Engineer: The target is the pyruvate dehydrogenase E1 component from Actinomycetes, possibly just one domain of it.

Target sequence: MTSWEPAFAQDLEWTLLEALRELADPHGDSAYFRLTTRPVAQELAAVPEDPLLRERRREQVIAGGYRLSARPAAEDEVTLVGAGAIMTEVITAAARLESLGVRAGIVCLSSASKVFRSVQERGRVGQSRRSAIADELFPAAHPAPLVTVLDGHPHTLAFLAGVRGDRTRNLGVTEFGQASSVSQAHALHGIDTDSIVSAALDLVGR

Starting minibinder: MDDDDDDDDWDITLKRVGDKIVLRVEQYDDDDDSPDELKEIVLKLDDDGELKIVGPEEFYVKDLEDLREFLRFIFS

A model of the two together, with the target as the first chain:
Amino acid sequence: MTSWEPAFAQDLEWTLLEALRELADPHGDSAYFRLTTRPVAQELAAVPEDPLLRERRREQVIAGGYRLSARPAAEDEVTLVGAGAIMTEVITAAARLESLGVRAGIVCLSSASKVFRSVQERGRVGQSRRSAIADELFPAAHPAPLVTVLDGHPHTLAFLAGVRGDRTRNLGVTEFGQASSVSQAHALHGIDTDSIVSAALDLVGR
Amino acid sequence: MDDDDDDDDWDITLKRVGDKIVLRVEQYDDDDDSPDELKEIVLKLDDDGELKIVGPEEFYVKDLEDLREFLRFIFS
């Protein structure tokens, strides 16, 4: 089973079409999507208008994720990783870190399971050219501490620490919370902008 | 703030059952009771390998624009 948690409407459309394409094969994997109806500003996806760049984004989304930051990975002092609607908090946190002089990369995951599979395929005989998404998102030549953020259990992304041996903070939800708004729920569970910035600053030693 | 539709979680499952693809949409409100099942949509591969909705109106899903129209139908 392939798990999907797309953050933006364009990512959802691409991943649903890919899931349907996979099921055209009688032996294709089933798919599971977790979505929220909360409005998310679609401009935050920064989907390229150029057709070639747009097609490259589509390929990354169906492979498991993409980088949103304008900076190349080599410049990251810390990398923020999220999936789903929580990406609004992640993107806001990155902007705050930049204003504080910390170079923060942004990785948006569409599928934790596909990225995990990419990591699993690395050591197998017959190589893994098609499963290189983890190497693209987290290049070994440019390690940086990671903050992972999910509106879900933090164990889901804990495997990322093993990709490069990075120092990692996994933020997520471990208890059923009582909150009257989305922002109060994010603050209660420690996955809001302030919590993400705090975790990143701790990792970089500021 | 309140627990209206903006706060709901939706689970979508796609599974192959024989020559059909079953798309199941489940919606959960802030209540942790049984989920409200909104839609179960069956797609079938025709003899040309094209997907269509099994129902009173034919709807083919061949490309991204077809999928967008299908999604608008589901979430309308």

Analyst: Every structure and outcome here is a computed prediction, with no laboratory measurement behind it.

Engineer: What do the binder replacements D5K, D8R and D11E do?

Analyst: They are predicted to be neutral, so the starting design remains the running best. The binder's Glu11 hydrogen-bonds to and rests against target Tyr32, as Asp11 does. Its Arg8 keeps a backbone link to target Thr37, and position 5 makes no lasting contact either way.

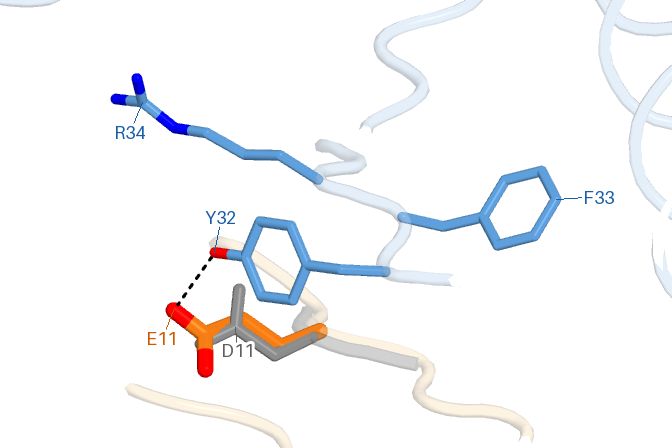
D11E beside target Tyr32, Phe33 and Arg34, with the old side chain gray, the new one orange and target residues blue. Dashes in these pictures mark polar contacts in a single prediction; the text follows the consensus of the predictions, so the two can differ.

Engineer: How about D8L, D11N and I12R?

Analyst: This mutant is expected to be a weaker binder. Ile12, in the binder's first strand, pairs its backbone with target Phe33 and lies against target Leu35, a greasy spot that probably suits a charged arginine poorly. The mutant cannot be placed reliably, however, so its contacts are unknown.

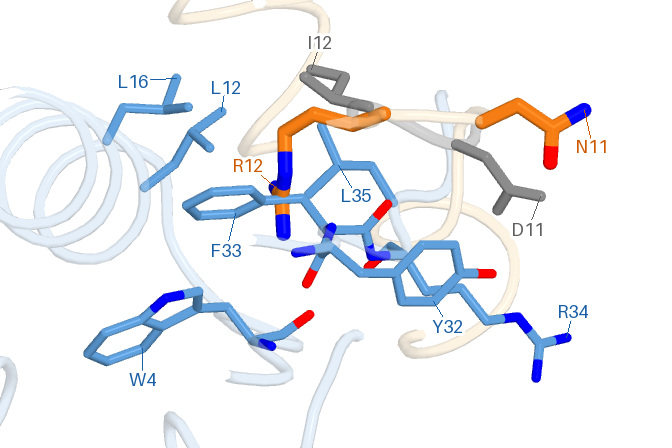
I12R and D11N laid onto the earlier design's pose, near target Tyr32, Phe33 and Leu35.

Engineer: And D5A, I12P and L45Q?

Analyst: That set is predicted to be deleterious, and its binding arrangement is uncertain. Proline lacks a backbone amide hydrogen, so at binder position 12 it plausibly disrupts strand pairing with target Phe33. Binder Leu45 only grazes target Ala24, but its replacement could also contribute.

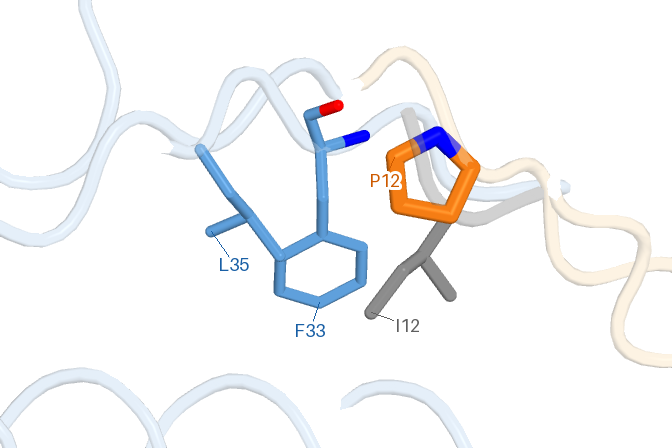
I12P next to target Phe33 and Leu35.

Engineer: What happens with D8R and L64D?

Analyst: The pair is predicted to be tolerated, leaving the running best unchanged. Leu64, in the binder's helix, only brushes target Glu13 and Leu17, while Asp64 brings a like charge near that glutamate. Binder Arg8 keeps a backbone hydrogen bond to target Thr36, though the salt bridge from binder Asp9 to target Arg34 disappears.

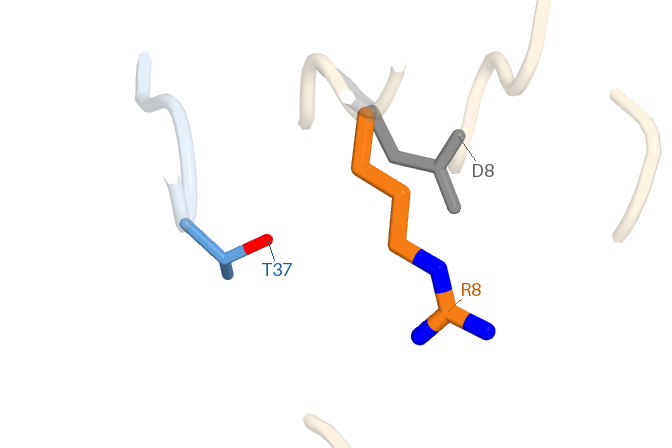
D8R beside target Thr37.

Engineer: How do D6F, L14Q and L43F fare?

Analyst: They are expected to reduce affinity. Binder Leu14, in the first strand, nestles among target Leu16, Leu20, Leu23 and Phe33. A polar glutamine probably fits that hydrophobic patch badly, although no dependable complex emerges and the other replacements may share the blame.

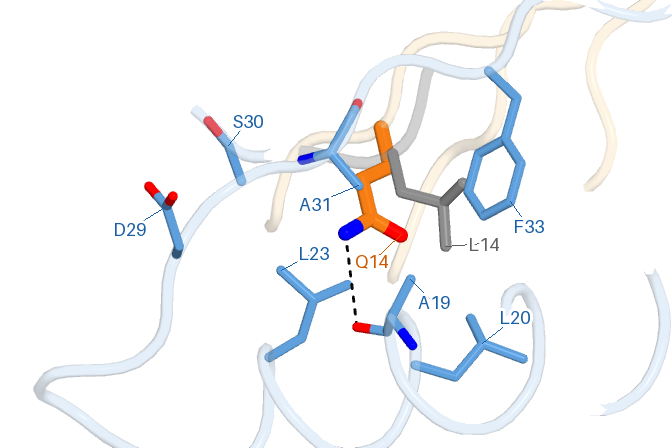
L14Q among target Leu20, Leu23, Ala31 and Phe33.

Engineer: What is the effect of M1I and R16V?

Analyst: The pair is predicted to be severely damaging. Binder Arg16 hydrogen-bonds to the backbone of target Leu23 and Ala24, at a helix end, and lies against target Pro26. Valine's side chain cannot make those bonds. Since binder Met1 has no lasting contact, R16V is the likelier cause, though the mutant's placement is unresolved.

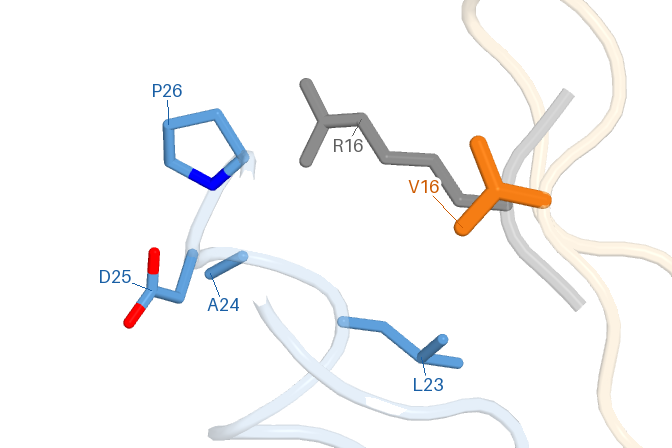
R16V near target Leu23, Ala24, Asp25 and Pro26.

Engineer: What about D5K, D8R and W10V?

Analyst: These are expected to enhance affinity, and all three enter the running best. Binder Trp10 leans on target Thr37, whereas Val10 rests on Leu35, the target residue its backbone already pairs with. Binder Arg8 hydrogen-bonds through its backbone to target Thr36 and Thr37. Valine favors strands, and D5K and D8R appear in the neutral first mutant, so W10V is the likeliest contributor, though it is not tested alone.

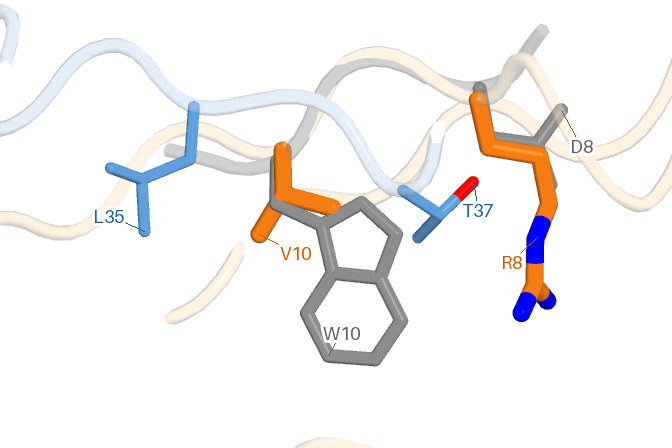
W10V and D8R beside target Leu35 and Thr37.

Engineer: Suppose D11E and L67V are added?

Analyst: They are predicted to be beneficial and are carried forward. Binder Glu11 still engages target Tyr32, and Val67, in the helix, covers target Glu13, Leu16 and Leu17 as leucine does. Elsewhere, binder Leu43 meets target Leu20, and the backbone of binder Lys62 hydrogen-bonds to target Arg21. The smaller valine may let the binder settle closer.

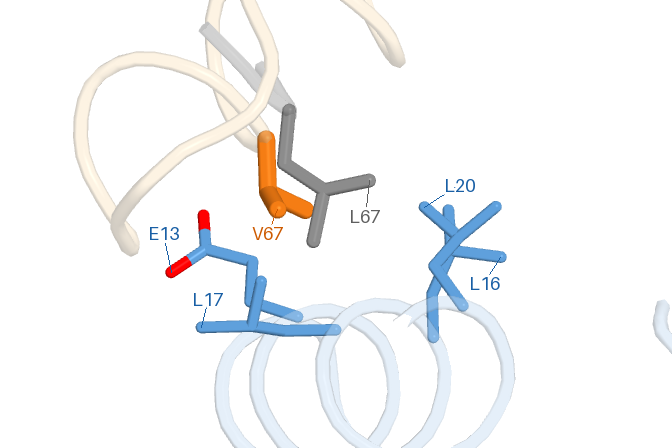
L67V facing target Glu13, Leu16, Leu17 and Leu20.

Engineer: And L51F, L64F and R68L?

Analyst: A weaker binder is expected. Arg68, in the binder's helix, forms a salt bridge with target Glu13, which Leu68 can touch but cannot pair with by charge. Both phenylalanines reach the target helix, yet the contacts from binder Leu43 and Lys62 vanish. Extra bulk and the missing charge could each matter.

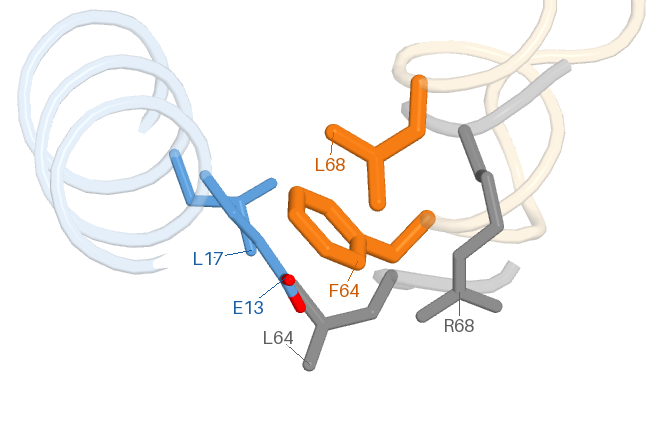
L64F and R68L near target Glu13 and Leu17, with the old binder laid onto the new pose.

Engineer: What comes of V10Y, L14Y and R68N?

Analyst: They are expected to reduce affinity sharply, with no trustworthy arrangement of the complex. Binder Leu14 is enclosed between the target's helix and strand, where tyrosine may be too large. Binder Tyr10 adds bulk beside target Leu35, and Asn68 lacks the charge to pair with target Glu13, so the causes cannot be separated.

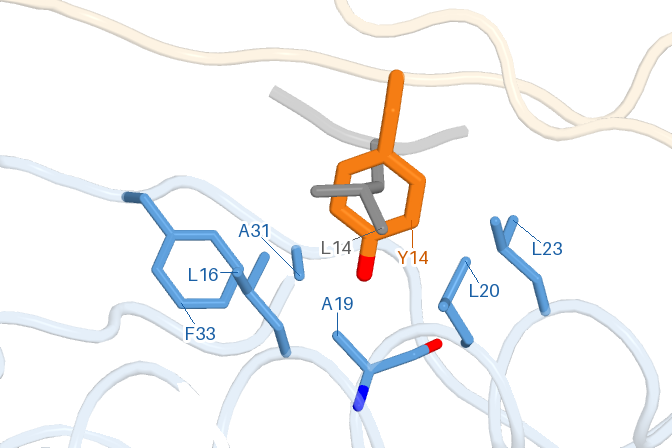
L14Y among target Leu16, Ala19, Leu20, Leu23, Ala31 and Phe33.

Engineer: How about L64S, F70Y and F75Y?

Analyst: This mutant is predicted to be deleterious. Binder Leu64 spans target Glu13, Trp14 and Leu17, while serine reaches only Glu13. Binder Phe70 rests on target Leu20 and Phe75 skims target Leu35, but neither tyrosine holds a contact. The more polar helix probably buries less hydrophobic surface.

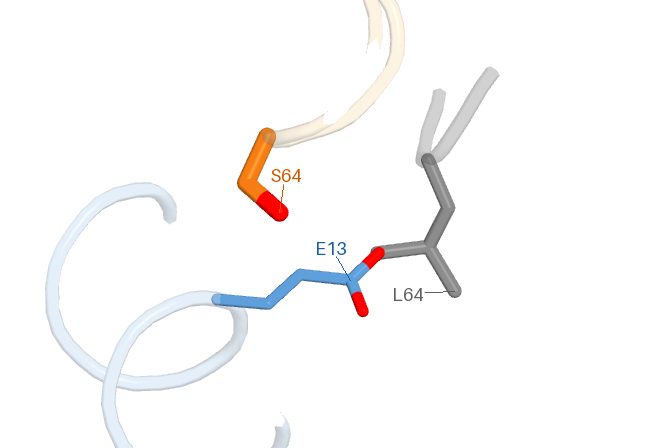
L64S beside target Glu13, with the old binder laid onto the new pose.

Engineer: What do D7N and K52L do?

Analyst: The pair is predicted to be advantageous and joins the running best. In the binder's opening loop, Asn7 keeps the aspartate's backbone hydrogen bond to target Thr37 but no longer rests on target Val182. Binder position 52, in the fourth strand, has no lasting contact either way. Binder Arg16 gains a bond to the backbone of target Asp25, but other contacts are lost, so the interface offers no clear explanation.

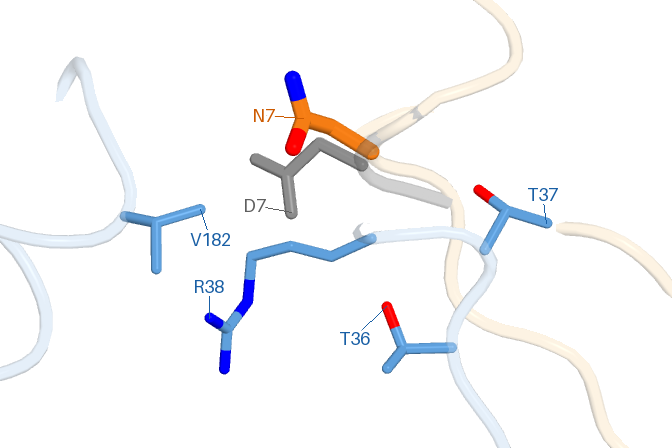
D7N near target Thr36, Thr37, Arg38 and Val182.

Engineer: And E11P with L51R?

Analyst: A much weaker binder is expected. Binder Pro11 still touches target Tyr32 but loses the glutamate's hydrogen bond, and may distort the strand. Leu51, in the binder's fourth strand, covers target Leu20 and Ala24, while arginine holds neither. Binder Ile12 and Leu14 also lose packing, suggesting that the hydrophobic center loosens.

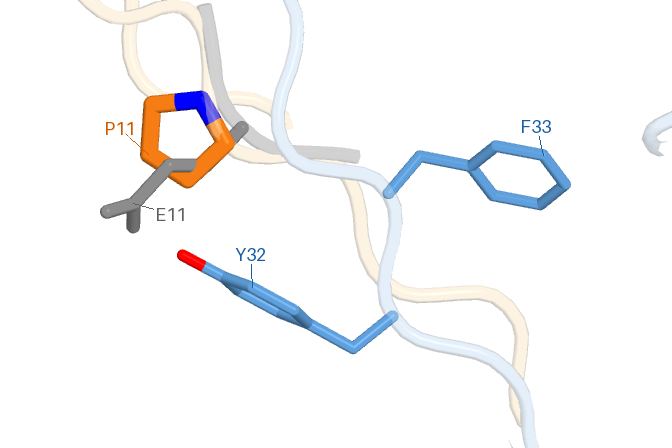
E11P beside target Tyr32 and Phe33.

Engineer: What happens with D3M, D63T and L64D?

Analyst: This mutant is expected to be a stronger binder and becomes the running best. Binder Asp64 gives up the leucine's contact with target Leu17 but gains a hydrogen bond to target Gln10 and a salt bridge with target Arg54, which may outweigh repulsion from target Glu13. Those partners are absent in the earlier, neutral L64D mutant, so context seems to matter. Binder loop positions 3 and 63 gain no contacts, though they could still contribute.

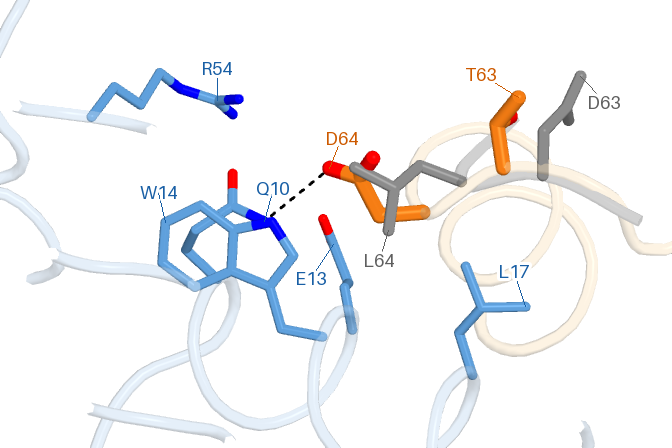
L64D and D63T near target Gln10, Glu13, Trp14, Leu17 and Arg54.

Engineer: How do D2L, D64E and L71E fare?

Analyst: They are predicted to be strongly deleterious. Binder Glu64 keeps the charge but loses the bonds to target Gln10 and Arg54, perhaps because of its extra length. Leu71, in the binder's helix, sits against target Leu12 and Leu16, a nonpolar site that glutamate hardly engages. Binder Leu2 picks up target Leu12 and Leu35, apparently without compensating.

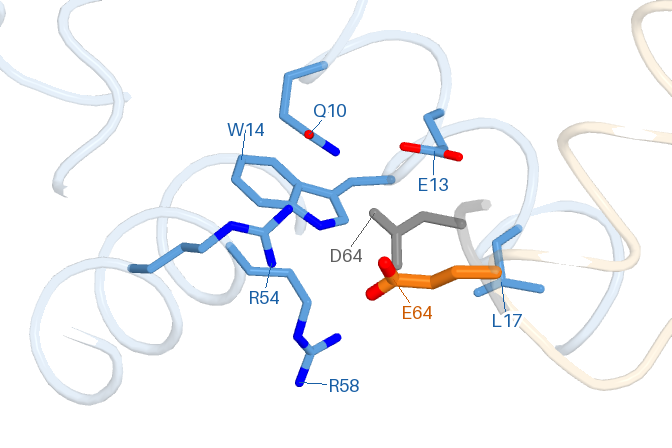
D64E near target Gln10, Glu13, Trp14 and Arg54.

Engineer: What about D2F, N7L and L51V?

Analyst: Together they are expected to reduce affinity. Binder Leu7 trades the asparagine's faint contacts for packing against target Arg38, and binder Phe2 finds no partner. Binder Val51 still reaches target Leu20, but binder Arg8, Leu14 and Leu43 each lose some packing. The contacts single out no one cause.

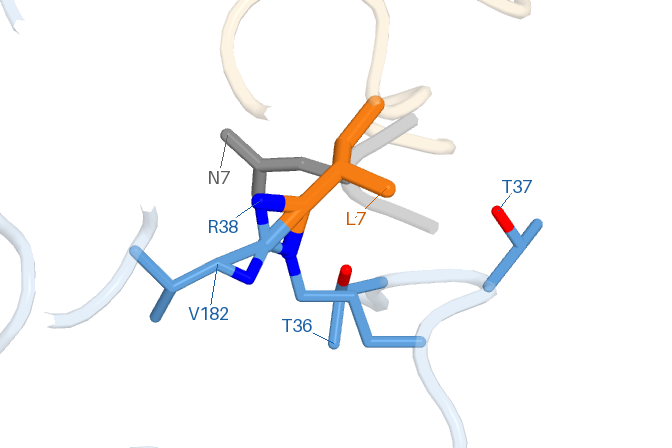
N7L near target Thr36, Thr37, Arg38 and Val182.

Engineer: And K5S, D64L and V67Y?

Analyst: That combination is predicted to be highly damaging. Binder Leu64 loses the aspartate's polar bonds, and Tyr67 keeps only target Leu17 from the patch that valine covers. Leucine at 64 serves in earlier running bests, so the large drop more likely involves the bulky tyrosine pushing the helices apart.

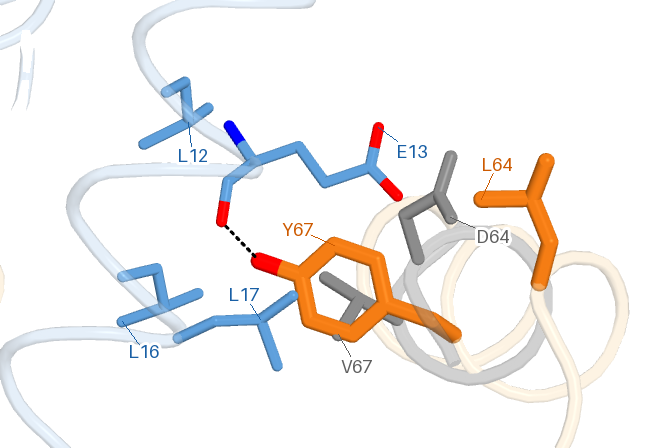
D64L and V67Y near target Leu12, Glu13, Leu16 and Leu17, with the old binder laid onto the new pose.

Engineer: What is the effect of K15W and L45V?

Analyst: They are predicted to be neutral and are not kept. Binder position 15 only skims target Leu23 and Ser30 with either side chain. Val45, in the binder's third strand, meets target Ala24 as leucine does, suggesting some latitude at this edge.

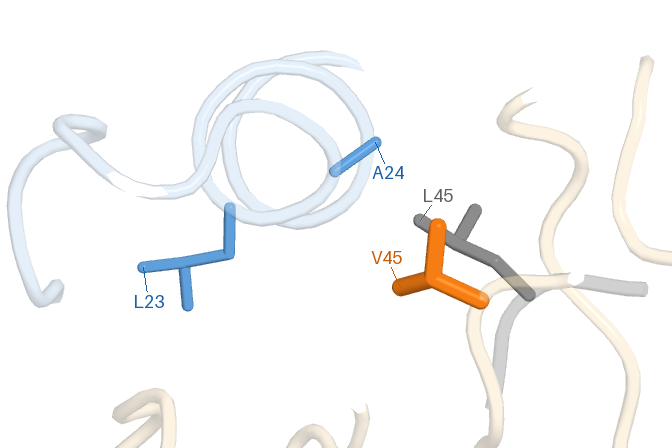
L45V beside target Leu23 and Ala24.

Engineer: Which design is best overall?

Analyst: It carries D3M, D5K, D7N, D8R, W10V, D11E, K52L, D63T, L64D and L67V, and is expected to be a far stronger binder than the start, with a confidently modelled interface.

Final minibinder: MDMDKDNRDVEITLKRVGDKIVLRVEQYDDDDDSPDELKEIVLKLDDDGELLIVGPEEFYVKTDEDVREFLRFIFS

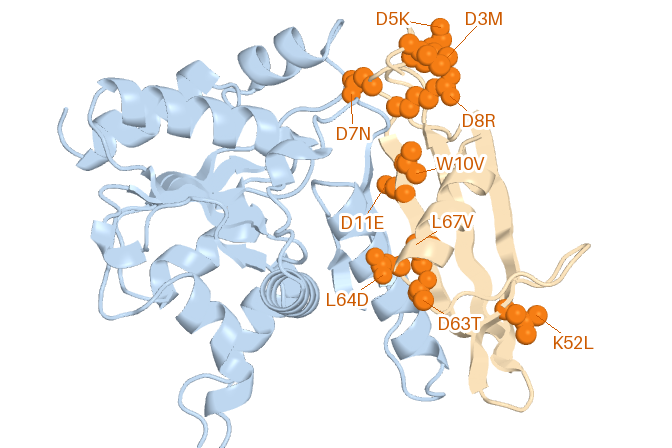
The whole final complex, with the target pale blue, the binder pale orange and side chains that differ from the start as orange spheres.

Engineer: What does this target want from a binder?

Analyst: The predictions favor a binder loop and strand whose backbone, at positions 8, 10, 12 and 14, pairs with target Thr37, Leu35, Phe33 and Ala31. That strand does best with aliphatic Val10, Ile12 and Leu14, an acidic residue at 11 for target Tyr32, and Arg16 bonding to the end of the target helix.

Along that helix, they favor the binder's Ile21, Leu43, Leu51, compact Val67 and Leu71 covering the exposed leucines. Binder Arg68 pairs with target Glu13 and, in the final setting, binder Asp64 reaches target Gln10 and Arg54.

They disfavor proline in the pairing strand, polar or charged side chains at binder positions 12, 14, 51 and 71, tyrosine at 14 or 67, and removing Arg16 or Arg68. Because every mutant combines replacements, each of these preferences remains an inference.